The nanobody covered a patch of bacterial ADP-ribose pyrophosphatase where a helix near the C terminus meets neighbouring loops and strands. This surface mixed hydrophobic side chains with polar ones and with exposed backbone. All structures and binding effects described here came from computer prediction, with none measured in the laboratory.

Target sequence: MNRPKVGIGVIIQNDNNEILIGKRKGSHSPFYSIPGGHLENGETFEEAAIKEVYEETGLKIKNPKVICVTNNLRTYIKENKHYVSINLFTNDYEGKLEVKEVDKCESWEWHSLTKIPKPHFDASEFAIHCFIKNQFYISGQK

Starting nanobody: EVQLVESGGGLVQAGGSLRLSCVASGIGYLSGMSAWYRQPPGNERDWVATIVDEEAIYADSVKGRFTVSRDNAKNTLYLQMNSLEPEDTATYYCWDYRRRIWGQGTLVTVSS

Co-folded model of the target and the binder:
Amino acid sequence: MNRPKVGIGVIIQNDNNEILIGKRKGSHSPFYSIPGGHLENGETFEEAAIKEVYEETGLKIKNPKVICVTNNLRTYIKENKHYVSINLFTNDYEGKLEVKEVDKCESWEWHSLTKIPKPHFDASEFAIHCFIKNQFYISGQK
Amino acid sequence: EVQLVESGGGLVQAGGSLRLSCVASGIGYLSGMSAWYRQPPGNERDWVATIVDEEAIYADSVKGRFTVSRDNAKNTLYLQMNSLEPEDTATYYCWDYRRRIWGQGTLVTVSS
């Protein structure tokens, strides 16, 4: 039985109003995306966000807040992978930015909302779009 | 304590122009990242435009007619609205992405 999974996406903003985006390797190469991962059993959304960001980037985020839910139907159509993503935001972080998962990510860099790098992973782009529009939910697109 | 105050709304004929202002107060004169939204009567609030520093992105419905700009010395965000149509009638709000606060809104009415 194949059912949708729950994903986590995290928008992290620095003092220059940029957000953190990584260039991916492997199954998502050469796409760019925000940090994120799977929601695991027993985790709150905030726990998952803090864990995934640290594991991927070395940053220790604080006070992430849920800002939107996305139904990622385009990723399902393109890749046969259906996620509902809980997307969180924070501008409170510490630590040194690093690529901790070198087999999955080439680089982490800060980018302006007006110049989001391409090609961009659909689910990540959708999360950024909700952030820009300040909308909790935008109906999923096929 | 930071507040956003919009102004410049009013009644204007179709084809006309208006300039809206949003003044921010509080610690730090720079947000650097702000937006305009509008709420047409009886409808939800819609995104209009976002500015990051001096670069802007626009909703398709306003591209070429509206221009967002920022005067950092005055801590003020502007929305220049040209070629106004009755469908542009709405209460216009500003938003600060870092502080995540709304202004109180300013009503724009475009008559035919």

Residues were numbered sequentially along each chain, without an antibody numbering scheme. At the start, binder M33 lay against target N17, L113 and F131, while binder I57 rested on target T114 and I132. Framework Y37 and CDR3 residue Y97 hydrogen-bonded to the target backbone around I132. Each variant carried one replacement in the binder and was compared with the reference, the best design up to that point.

## Variant 1: G32K

Modelled with the target, G32K seemed no different as a binder, and the starting design remained the reference. The CDR1 glycine had only grazed target N17, and lysine did the same. Its long, flexible side chain apparently found room but no useful partner.

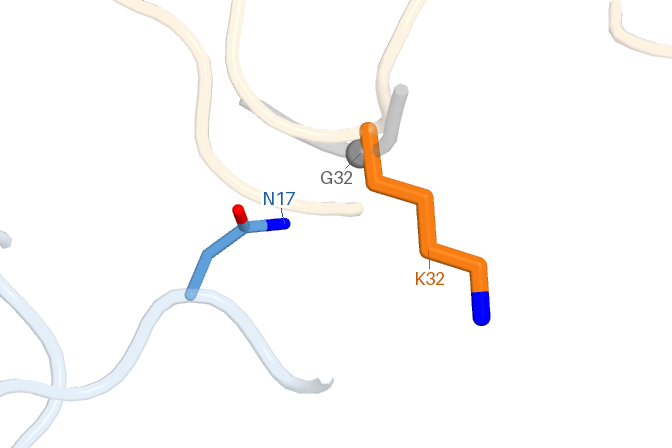
G32K is shown by target N17, with the old residue gray, the new one orange and the target blue. Dashes in these pictures mark polar contacts in a single prediction; the discussion ignores those that don't recur across predictions.

## Variant 2: G32I

G32I was predicted to be strongly destabilizing for binding and was dropped. No reliable complex emerged, so the fate of the light contact with target N17 was unknown. Isoleucine branches close to the backbone and may have constrained CDR1 more than glycine or lysine did.

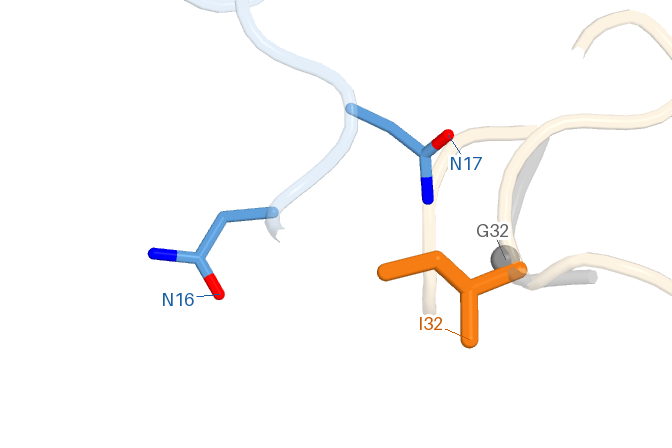
G32I is shown with target N16 and N17.

## Variant 3: I57Y

I57Y was predicted to weaken binding greatly and was not kept. In CDR2, isoleucine had packed against target T114 and I132, whereas the tyrosine variant could not be placed with confidence. A broad ring with a polar tip may have fitted that spot poorly.

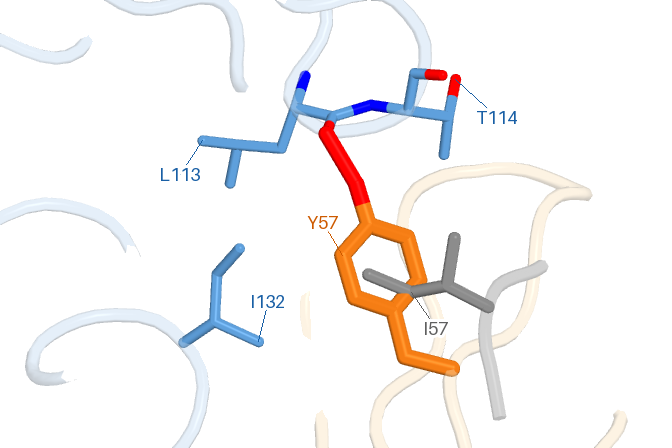
I57Y is shown with target L113, T114 and I132.

## Variant 4: I57S

With I57S, the computed grip was far looser, and isoleucine stayed. This variant also lacked a dependable binding arrangement. Small, polar serine probably offered too little hydrocarbon to cover target T114 and I132.

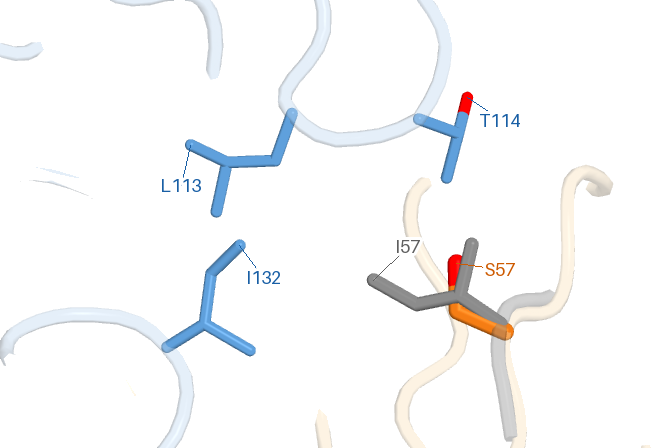
I57S, laid onto the earlier design's pose, is shown with target L113, T114 and I132.

## Variant 5: D53N

For D53N, the model gave improved binding, and this variant became the reference. The CDR2 aspartate had only brushed target N17, but asparagine hydrogen-bonded to both N17 and the backbone of N16. The amide keeps aspartate's shape, removes its charge and adds a hydrogen-bond donor, which plausibly suited this polar edge.

Binder V52 also gained packing against target L113. In exchange, binder M33 left target N17, and binder I57 and Y37 lost, respectively, their packing and backbone hydrogen bond with target I132.

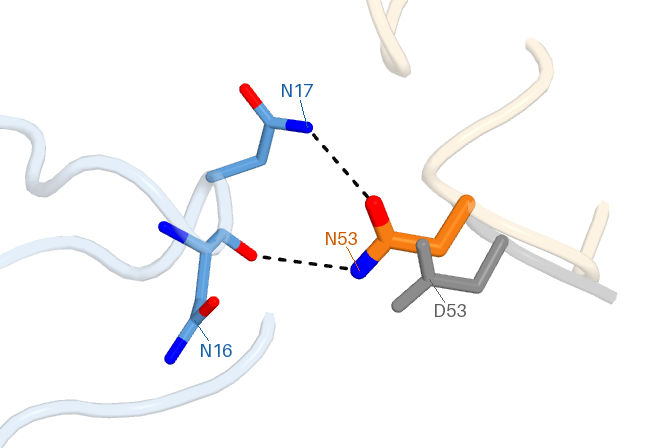
D53N is shown with target N16 and N17.

## Variant 6: I57L

The I57L variant was expected to bind about as strongly as the reference, which stayed unchanged. Isoleucine now packed only against target T114, while leucine reached I132 too, and binder Y37 recovered its bond to the I132 backbone. These contacts brought no clear advantage, but the result suggested that a similarly sized aliphatic side chain was acceptable here.

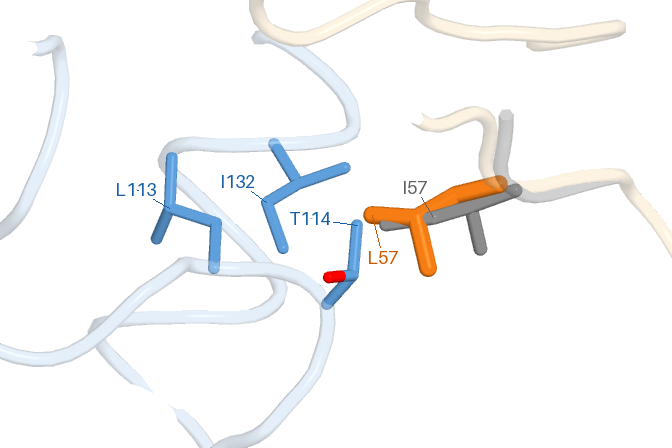
I57L is shown with target L113, T114 and I132.

## Variant 7: R100P

In the modelled complex, R100P appeared to be a stronger binder, and it joined D53N in the reference. The CDR3 arginine had initially packed against target F89 but by now only skimmed N134. Proline made no persistent contact with the target.

Elsewhere, binder T50 and I57 gained packing against target I132 as binder W47 and Y97 lost theirs, and Y97 picked up target N134. The benefit was therefore probably indirect: proline restricts the backbone and may have held CDR3 in a more favorable shape.

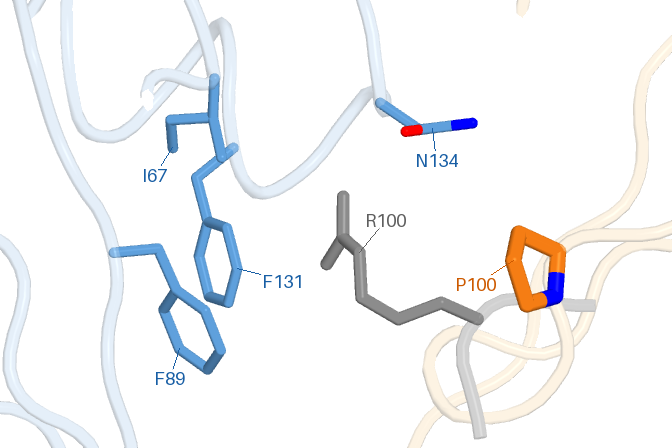
R100P is shown with target I67, F89, F131 and N134.

## Variant 8: V52N

The computed verdict on V52N was a severe loss of binding, so valine was retained. This CDR2 residue had packed against target L113, and with asparagine the complex became too uncertain to interpret. An amide was probably a poor partner for a leucine side chain, which offers no hydrogen bonds.

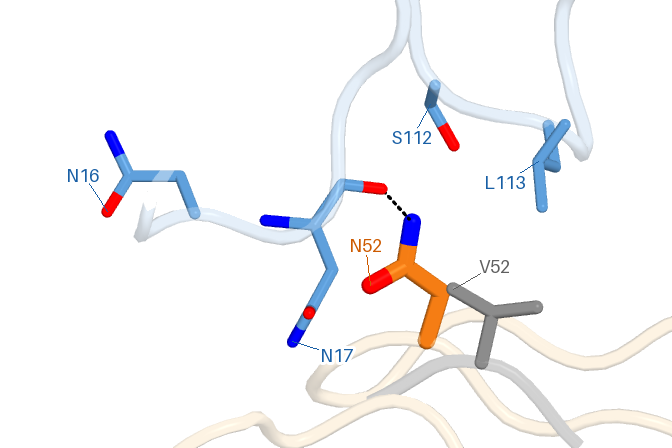
V52N is shown with target N16, N17, S112 and L113.

## Variant 9: M33R

M33R was predicted to weaken binding sharply and was set aside. The CDR1 methionine had lain against target L113 and F131. Arginine still packed on F131 and hydrogen-bonded to its backbone, but gave up L113.

Binder Y97 gained target F89 while losing its F131 contact and its bond to the I132 backbone, and binder Y37 stopped packing against target K133. Placing a charge in this hydrophobic patch seemed to cost more than the new bond returned.

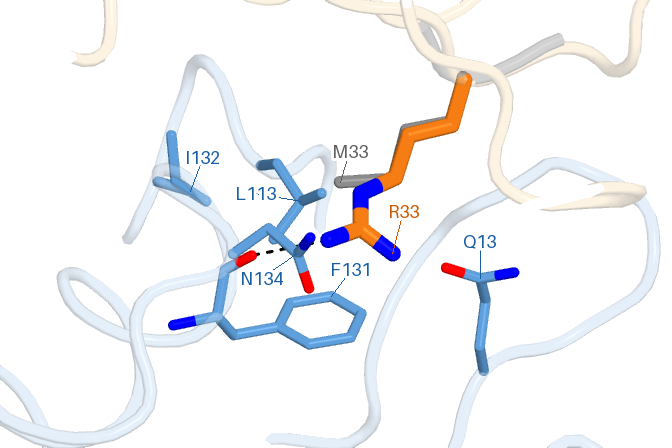
M33R is shown with target Q13, L113, F131, I132 and N134.

## Variant 10: T50S

T50S left the predicted grip much looser and was not adopted. In CDR2, threonine had both hydrogen-bonded to the backbone of target I132 and packed against that residue. The serine variant yielded no trustworthy placement. Since serine keeps the hydroxyl, the missing methyl group may have mattered for packing or for orienting the bond.

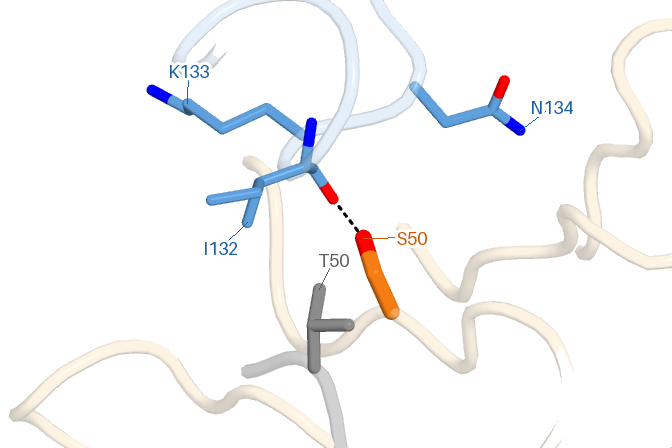
T50S is shown with target I132, K133 and N134.

## Variant 11: N53L

The model returned heavily impaired binding for N53L, and asparagine remained. Leucine made only glancing contact with target N16 and N17, where asparagine had formed hydrogen bonds. Because the two side chains are similar in size, the loss pointed to the importance of the amide.

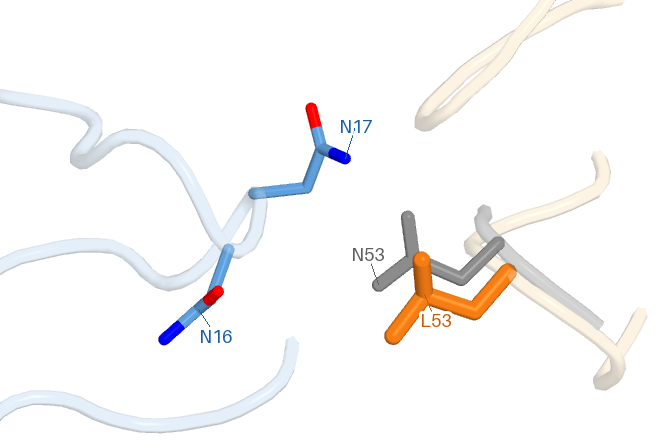
N53L is shown with target N16 and N17.

## Variant 12: M33Q

The M33Q variant was expected to bind less strongly than the reference and was not carried forward. Glutamine hydrogen-bonded to target Q13 but abandoned methionine's packing against L113 and F131, and binder T50 lost its packing against target I132. As with arginine, a new polar contact apparently could not replace the hydrophobic ones.

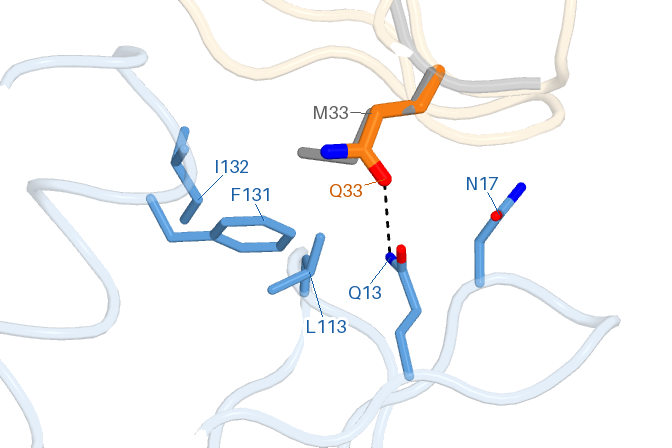
M33Q is shown with target Q13, N17, L113, F131 and I132.

## Variant 13: G32W

Once modelled, G32W looked a much weaker binder and was discarded. Where glycine had hardly reached target N17, tryptophan packed against Q13, N17, L113 and F131. However, binder M33 lost target L113, binder Y37 lost its packing against K133, and binder N53 lost its bond to the N16 backbone. The large ring seemed to make its contacts at the expense of better ones.

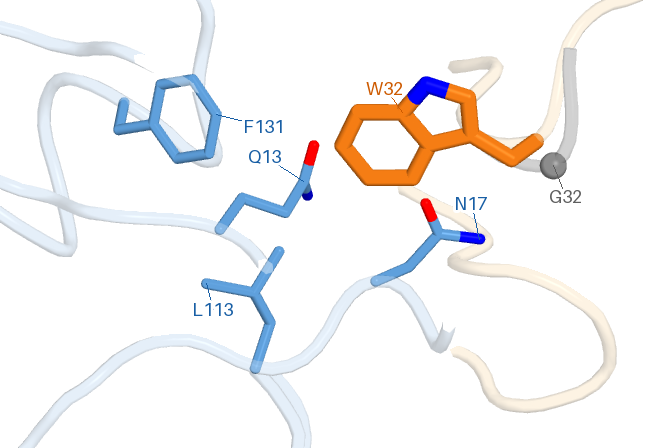
G32W is shown with target Q13, N17, L113 and F131.

## Variant 14: T50P

T50P was computed to be highly destabilizing for binding, leaving the reference as it was. No convincing complex was obtained. Proline lacks the hydroxyl that suited threonine to the backbone of target I132, and it may also have distorted the start of CDR2.

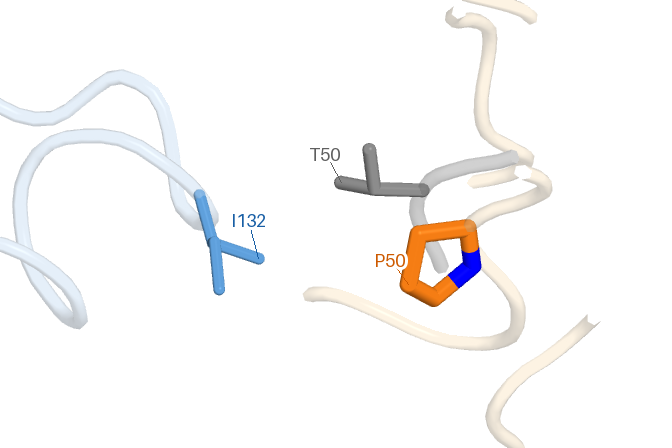
T50P is shown with target I132.

## Variant 15: N53W

N53W was predicted to reduce binding substantially and was not retained. Tryptophan kept a hydrogen bond to the backbone of target N16 and packed against that residue, but lost the bond to N17. Binder Y97 also lost target F131. The bulky ring apparently could not reproduce the small amide's paired bonds.

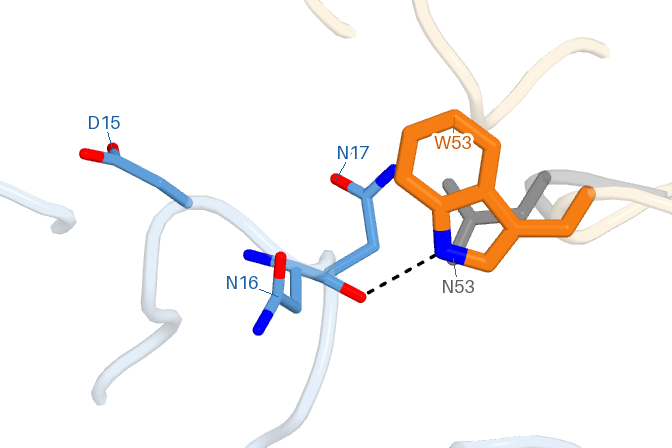
N53W is shown with target D15, N16 and N17.

## Variant 16: I57K

With I57K, the modelled grip was far looser, and isoleucine was kept. Its packing against target T114 and I132 gave way to a complex that could not be reliably placed. Together with tyrosine, serine and leucine, lysine suggested that this position needed a medium-sized, nonpolar side chain.

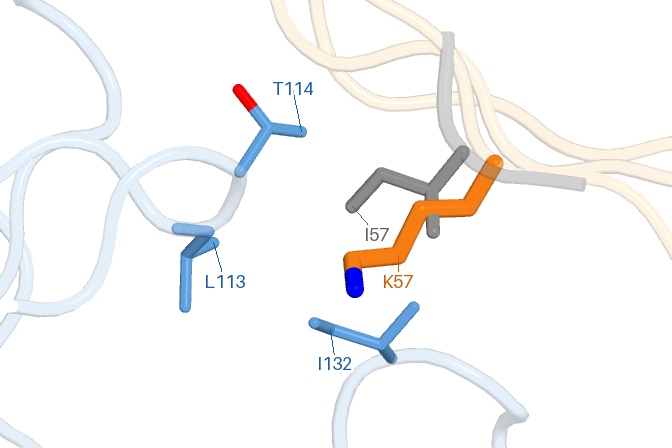
I57K is shown with target L113, T114 and I132.

## Variant 17: G32A

For G32A, the prediction was impaired binding, so glycine stayed. Alanine touched target N17 as lightly as glycine had, while binder Y97 lost its packing against target F131. The local contacts did not explain the decline, nor did size alone, since lysine had been tolerated in the starting design.

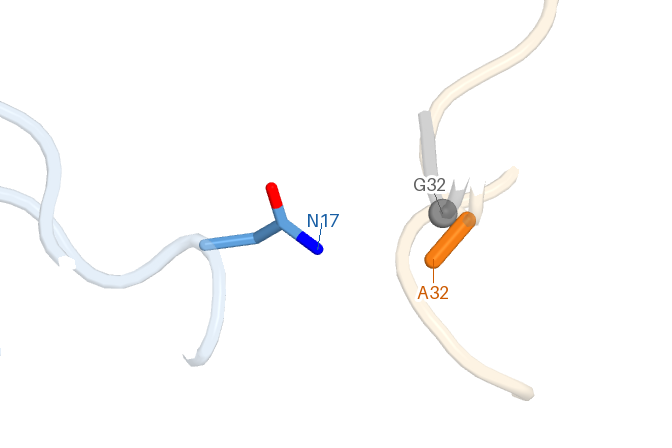
G32A is shown with target N17.

## What the predictions favored

The best design carried D53N and R100P. It was predicted to bind far better than the starting nanobody, although its interface was modelled with only moderate confidence.

Final nanobody: EVQLVESGGGLVQAGGSLRLSCVASGIGYLSGMSAWYRQPPGNERDWVATIVNEEAIYADSVKGRFTVSRDNAKNTLYLQMNSLEPEDTATYYCWDYRRPIWGQGTLVTVSS

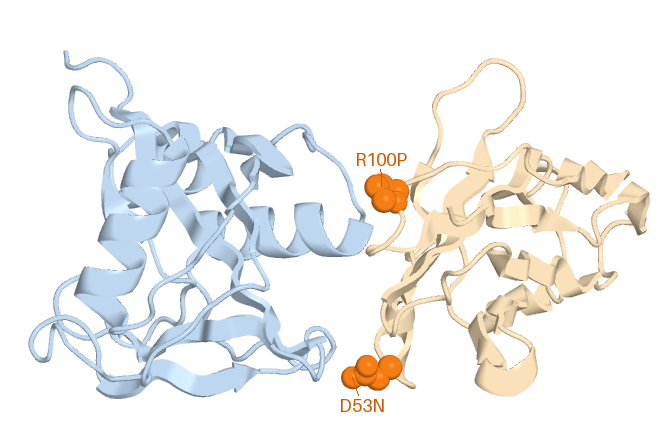
The whole final complex is shown with the target pale blue, the binder pale orange and the side chains that differ from the start as orange spheres.

The predictions favored hydrophobic cover for target L113, F131 and I132: methionine at binder position 33, valine at 52, and isoleucine or leucine at 57. They also favored compact hydrogen-bonding side chains, with threonine at 50 for the target I132 backbone and asparagine at 53 for target N16 and N17. Proline was preferred over arginine at 100, probably for loop shape, and nothing tried surpassed glycine at 32.

Binder Y37, W47, W95 and Y97 supplied aromatic contacts along target F131 to N134, and binder E55 hydrogen-bonded to target T114, though none of these was varied. The changes to avoid, by these predictions, were polar or charged residues at 33, 52 and 57, serine or proline at 50, hydrophobic residues at 53, and added bulk that displaced existing contacts.